# Designing a minibinder against a toluene monooxygenase ferredoxin

The target is the toluene monooxygenase system ferredoxin subunit from Burkholderiales.

Target sequence: MNCEQAHSADAEWAIASPVPIGDLKFPLRVKIGDETIVIHRTKAGFRAVDRGCPHQGASWTQGDLIMNESMIKCPLHAFTFRLSDGKGVNCPGFRIKVFDVRETDGLLYVRIPKKVVVKDA

Starting binder sequence: SSEEEMVAMLFKMLDMLEKMSDEEAEEILKEIAKILGAKSEEDLKKIAKKNGNPPPKSPRELVSQILLVLVQNMKEEELRKVFEAIKQ

All structures and binding effects described here are computed, and none has been measured.

## Binder helices 1 and 4

Q: What happens when the starting binder receives E3->R, E18->I and L68->I?

A: The variant ranks far lower, and the model cannot place it reliably. In the starting design, E3 contacts target M67 and N68, E18 forms a salt bridge with target K87, and L68 rests on target M71, V89 and N90. Isoleucine cannot keep the salt bridge and branches closer to the backbone than leucine, but no single replacement can be blamed.

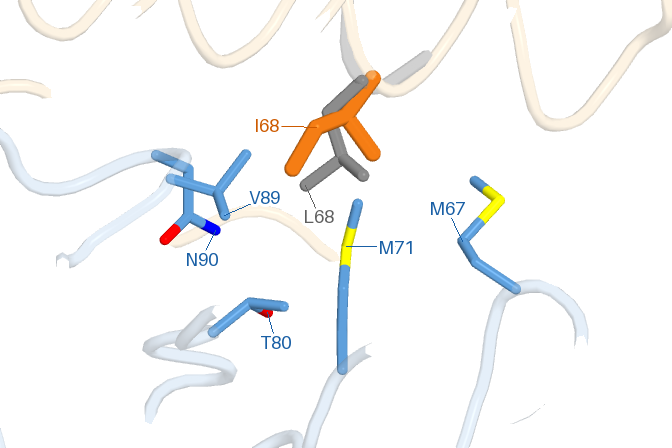
L68->I is shown near target M71, V89 and N90, with the old side chain gray, the new one orange and target residues blue. Each close-up shows one of several predicted models, with close polar atoms joined by dashes; the discussion ignores those that don't recur across predictions.

Q: How does the starting design respond to F11->I, Q65->E and L68->F?

A: These are predicted to diminish binding greatly, leaving no dependable structure. On helix 1, F11 lies against target S70, M71 and R82, which a smaller isoleucine may cover poorly. On helix 4, Q65 hydrogen-bonds to the backbone of target N90, and glutamate lacks its amide donor. Either change could matter, as could the bulk at position 68.

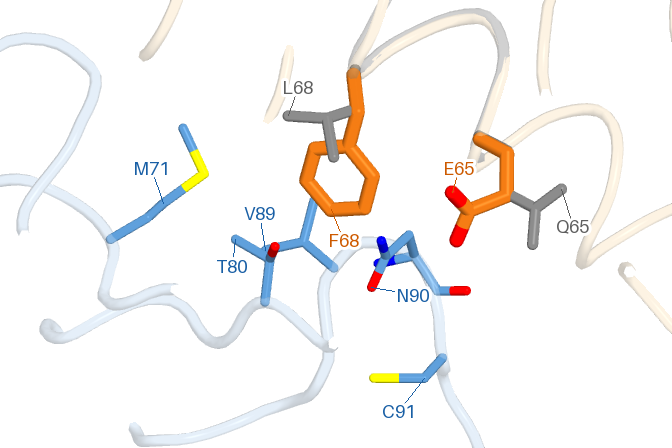
L68->F and Q65->E are laid onto the earlier design's pose near target M71, V89 and N90.

Q: What if L68->F comes with E42->D and Q72->I instead?

A: The ranking is about the same, so the starting design stays. F68 keeps leucine's partners and adds target I66 and T80, while I72 settles against target M67. Position 42, on helix 3, has no lasting target contact. Elsewhere, binder E3 loses its hydrogen bond and L10 leaves target M71, perhaps offsetting the gains. Phenylalanine can evidently fit at 68.

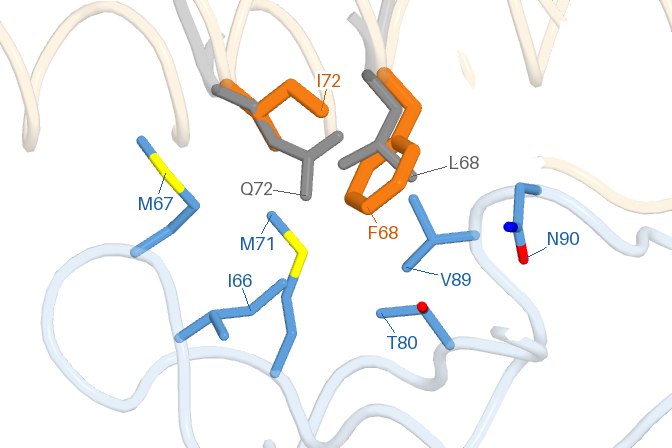
L68->F and Q72->I are shown with target I66, M67, M71 and T80.

Q: What does E3->D do alone?

A: Predicted binding is essentially unchanged, and the replacement is not kept. The shorter aspartate only grazes target M67, and both it and binder E4 lose hydrogen bonds to target N68. These bonds at the start of helix 1 appear to contribute little.

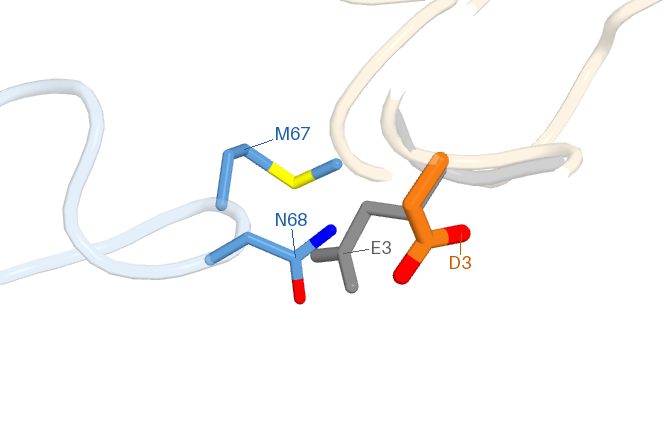
E3->D is shown beside target M67 and N68.

## Helix 4 and its surroundings

Q: How does V71->F on helix 4 fare?

A: By the model, this variant is much less likely to bind, and its position on the target is uncertain. Binder V71 sits against target M67. Both side chains are hydrophobic, so the likely problem is too little room for a ring.

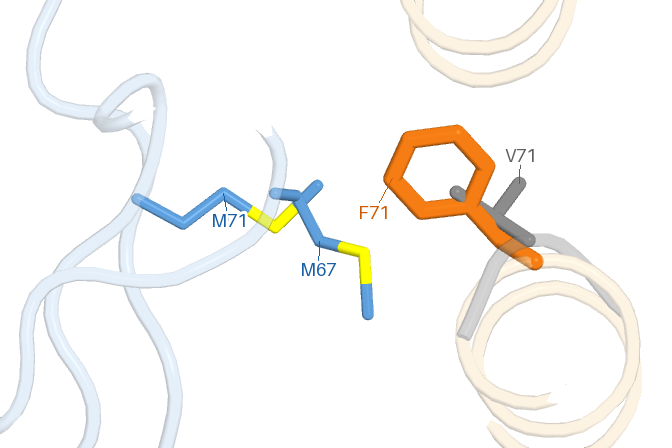
V71->F is shown near target M67 and M71.

Q: What follows from E3->S, L68->S and Q72->L?

A: The set is predicted to destabilize the complex severely. S3 still hydrogen-bonds to target N68, and L72 merely brushes target I66. S68 loses target M71 and hardly reaches V89 and N90, while binder E4 and Q65 lose hydrogen bonds. A small polar residue probably leaves the greasy patch under position 68 unfilled, though that replacement is not isolated.

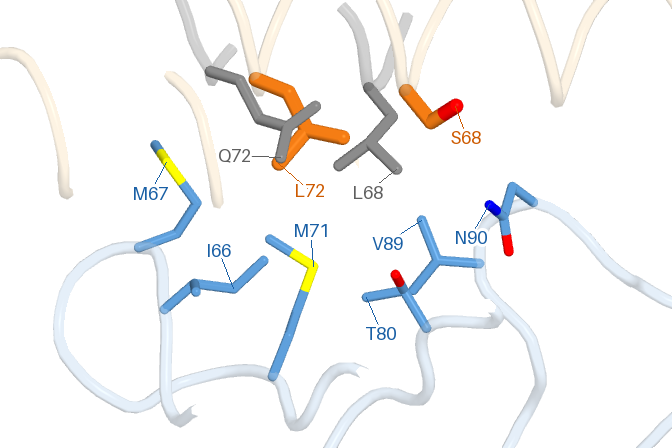
L68->S and Q72->L are shown with target I66, M67, M71 and V89.

Q: What is the effect of S64->N on helix 4?

A: It is predicted to boost binding, and this variant becomes the best design so far. Asparagine keeps serine's hydrogen bond to the backbone of target V89 and also reaches target P92. Binder L68 gains target T80, although Q65 loses its hydrogen bond. The added packing plausibly outweighs that loss.

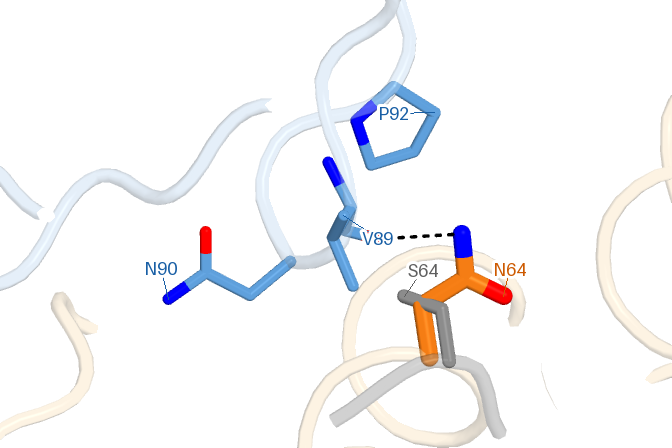
S64->N is shown with target V89, N90 and P92.

Q: With N64 in place, what do E3->H, P54->R and L68->N do?

A: The variant ranks much lower, with no trustworthy bound arrangement. P54, in a binder loop, had rested on target F79, and arginine replaces its rigid ring with a flexible, charged chain. Asparagine at 68 would put a polar amide against target M71 and V89. Both are plausible costs, inseparable here from the change at position 3.

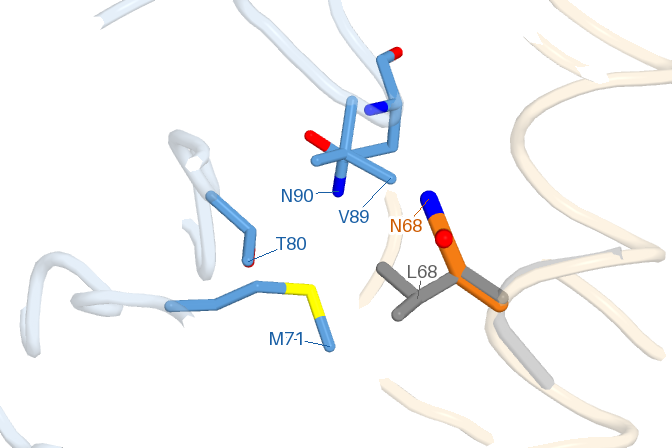
L68->N is laid onto the earlier design's pose near target M71, T80, V89 and N90.

## Helix 1 and position 68

Q: How do E4->R, F11->L and L14->H, all on helix 1, affect the best design so far?

A: They are predicted to diminish binding sharply, and the model finds no convincing complex. Before the change, E4 hydrogen-bonds to target N68, F11 covers target S70, M71 and R82, and L14 touches target V89. Removing the aromatic ring and making position 14 more polar may together erode this helix's hydrophobic face.

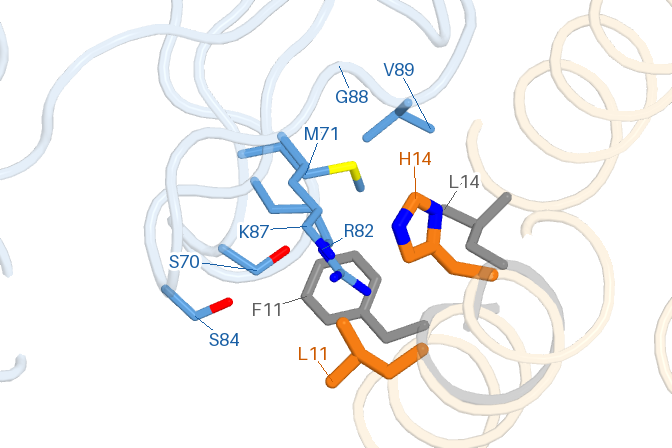
F11->L and L14->H are laid onto the earlier design's pose near target M71, R82 and V89.

Q: What about A8->K, S58->N and L68->M?

A: This variant ranks lower. Positions 8 and 58 make no steady target contact before or after. M68 keeps target T80, V89 and N90 but trades M71 for M67, and binder L10 also leaves M71. Poorer coverage of target M71 may explain the drop, although indirect effects of the other replacements remain possible.

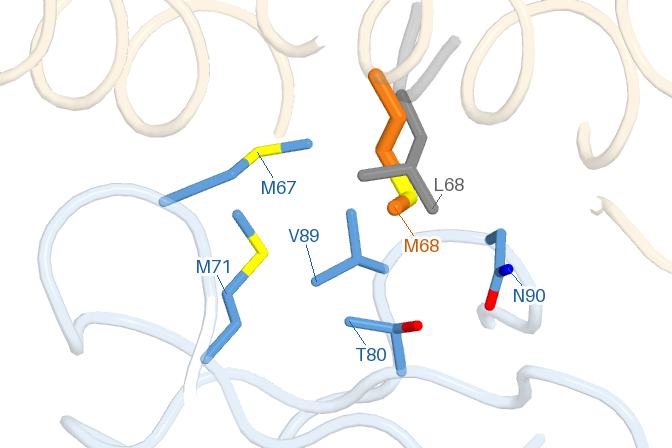
L68->M is shown with target M67, M71, T80 and V89.

Q: How does the combination of E3->L, A25->L and L68->F compare?

A: It is predicted to stabilize the complex, and all three replacements join N64 in the best design so far. L3 gives up target N68 but keeps M67, a suitable partner for a hydrophobic side chain. F68 touches the same residues as leucine, and L25, on helix 2, has no steady target contact. Binder V7 shifts from target M67 to M71 and Q65 regains its hydrogen bond, while L10 loosens from M71, F11 leaves target S70 and D15 nears the like-charged target D85. The credit cannot be assigned from this variant.

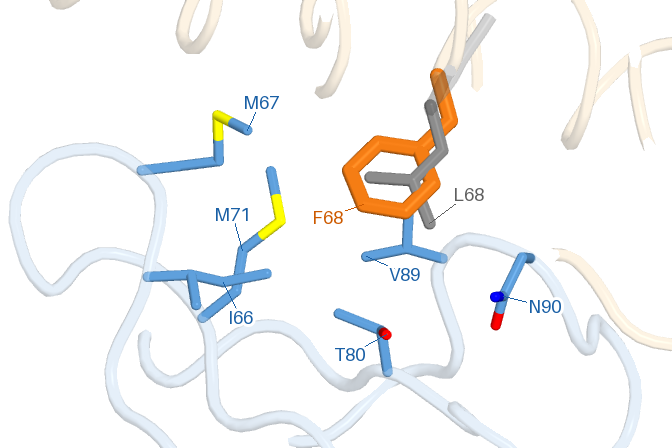
L68->F is shown with target M71, T80, V89 and N90.

Q: What do E4->V, L10->H and D15->E do to this updated design?

A: Binding becomes far less likely, by the model, which settles on no clear placement. E4 and L10 only skim the target at this stage, whereas D15 forms salt bridges with target R82 and K87. Glutamate keeps the charge, but its length may misplace it. Histidine at 10 could also disturb the binder's own packing.

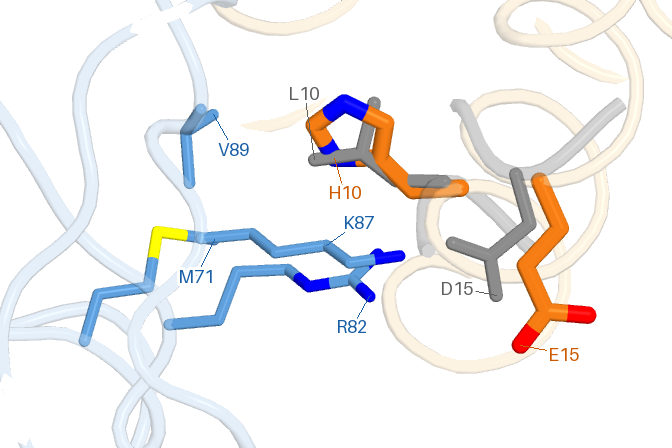
D15->E and L10->H are laid onto the earlier design's pose near target M71, R82, K87 and V89.

## Helix 4 beside target P92

Q: Does E61->M change anything?

A: The variant ranks about level with the best design so far and is not adopted. Methionine leans on target P92 just as glutamate does. The contact probably relies on the side chain's carbon atoms, with little role for charge.

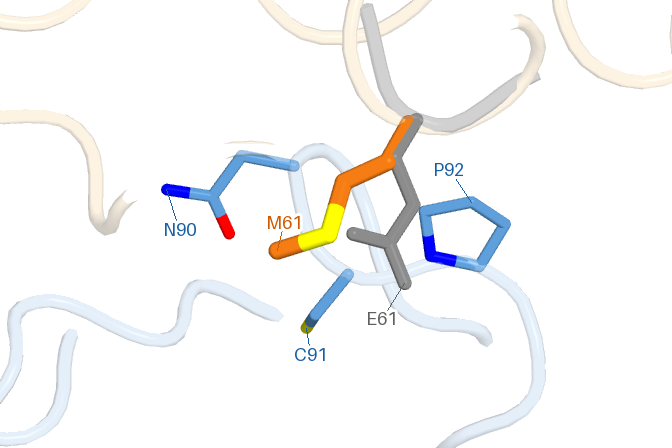
E61->M is shown near target N90, C91 and P92.

Q: What results from N64->Y?

A: The model sees little difference, and N64 stays. Tyrosine loses the hydrogen bond to the backbone of target V89 but still meets P92. Since asparagine and tyrosine both touch that proline and the original serine did not, reaching it may matter more than the hydrogen bond.

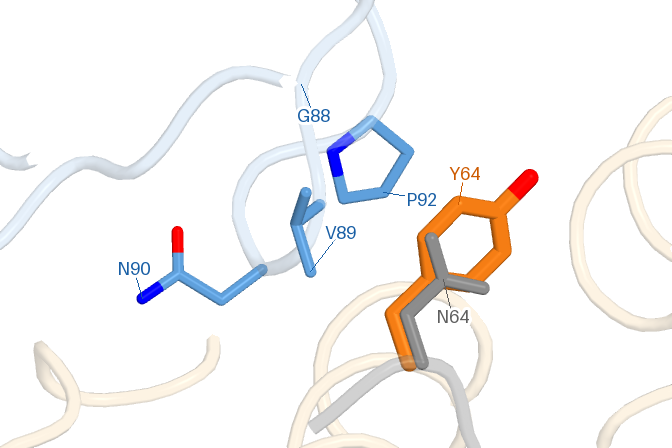
N64->Y is shown with target V89, N90 and P92.

## The contact faces of helices 1 and 4

Q: How does a variant with L3->S, V7->L and Q72->N perform?

A: It is less likely to bind, by the model. S3 loses leucine's contact with target M67, and the shorter N72 scarcely reaches that methionine, on which Q72 had rested. L7 moves from target M71 to M67. Thinner packing around these methionines is a reasonable explanation for the combined effect.

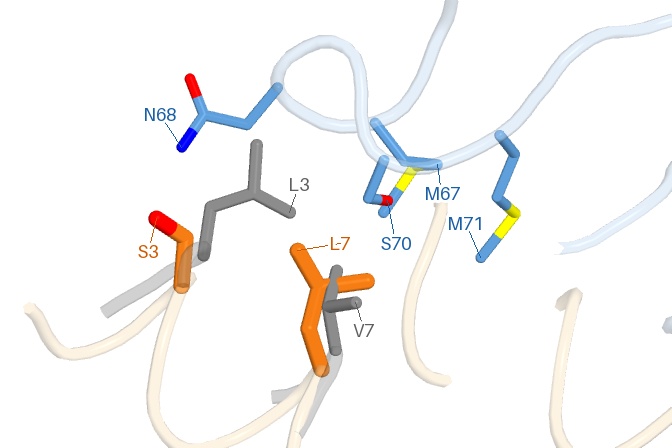
V7->L and L3->S are shown with target M67, N68, S70 and M71.

Q: What comes of L10->A, D15->E and E18->Y?

A: They are predicted to destabilize the complex greatly, leaving its structure unresolved. Tyrosine cannot keep the salt bridge from E18 to target K87, and E15 may alter the pairing with R82 and K87. Alanine also removes bulk from helix 1. Both variants containing D15->E rank far lower, but both also replace L10, so the cause stays open.

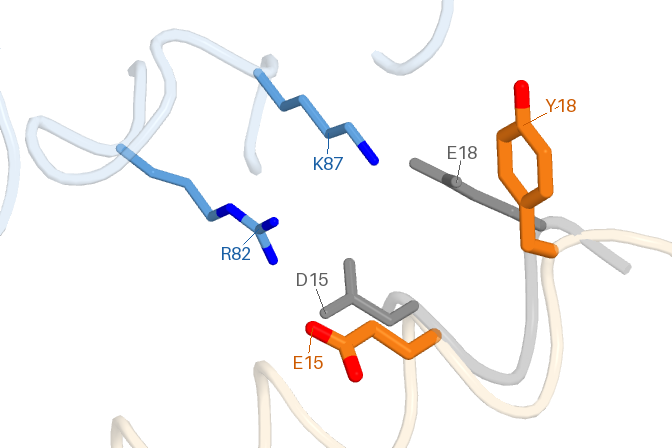
D15->E and E18->Y are laid onto the earlier design's pose near target R82 and K87.

Q: What happens with the reversal F68->L alone?

A: The ranking barely moves, and F68 is retained. Leucine keeps target M71, V89 and N90 but loses T80, while binder F11 regains target S70 and V7 leaves M71. The two residues seem interchangeable here, suggesting that the earlier gain owes more to E3->L, A25->L or both.

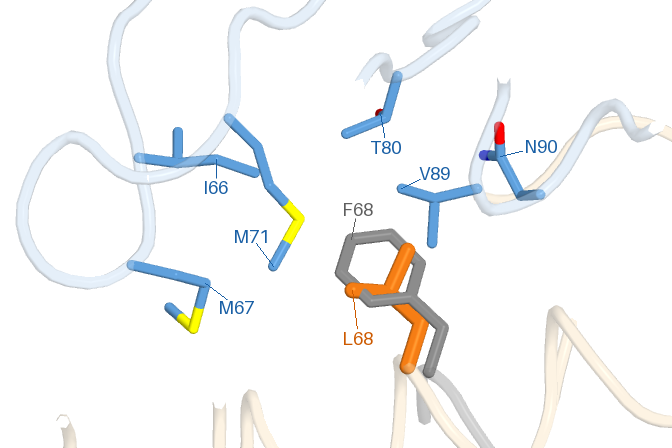
F68->L is shown with target M71, T80, V89 and N90.

## The design and its interface

The best design overall carries E3->L, A25->L, S64->N and L68->F. It ranks far higher than the starting design, with a confidently predicted interface.

Final binder sequence: SSLEEMVAMLFKMLDMLEKMSDEELEEILKEIAKILGAKSEEDLKKIAKKNGNPPPKSPRELVNQILFVLVQNMKEEELRKVFEAIKQ

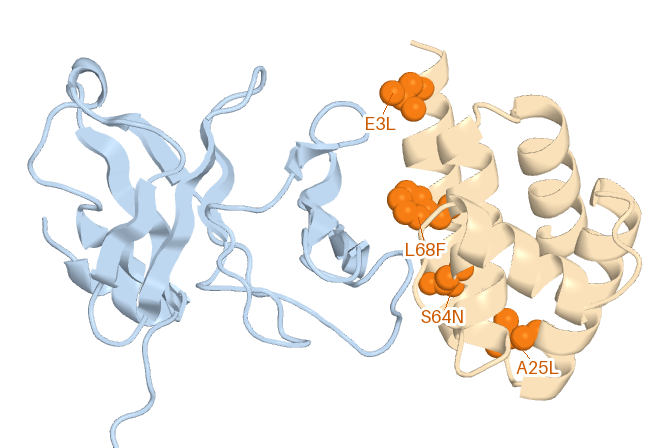
The whole final complex is shown with the target pale blue, the binder pale orange and the side chains that differ from the start as orange spheres.

The predictions favor hydrophobic coverage of target M67, M71 and V89: leucine or phenylalanine at binder position 68, supported by F11, L14, L3 and V7, with a compact valine at 71. Position 64 does best with a side chain that reaches target P92, such as asparagine or tyrosine, while 61 accepts glutamate or methionine. Around this core, the favored design keeps D15 and E18 paired with the target's basic R82 and K87 patch, N53 and Q65 hydrogen-bonded to target N90, and P54 against target F79.

The clearest thing to avoid is phenylalanine at binder position 71. The predictions also argue against polar residues at 68 or 14, smaller residues at 11, and disturbing the acidic pair at 15 and 18, although these warnings all come from combined replacements.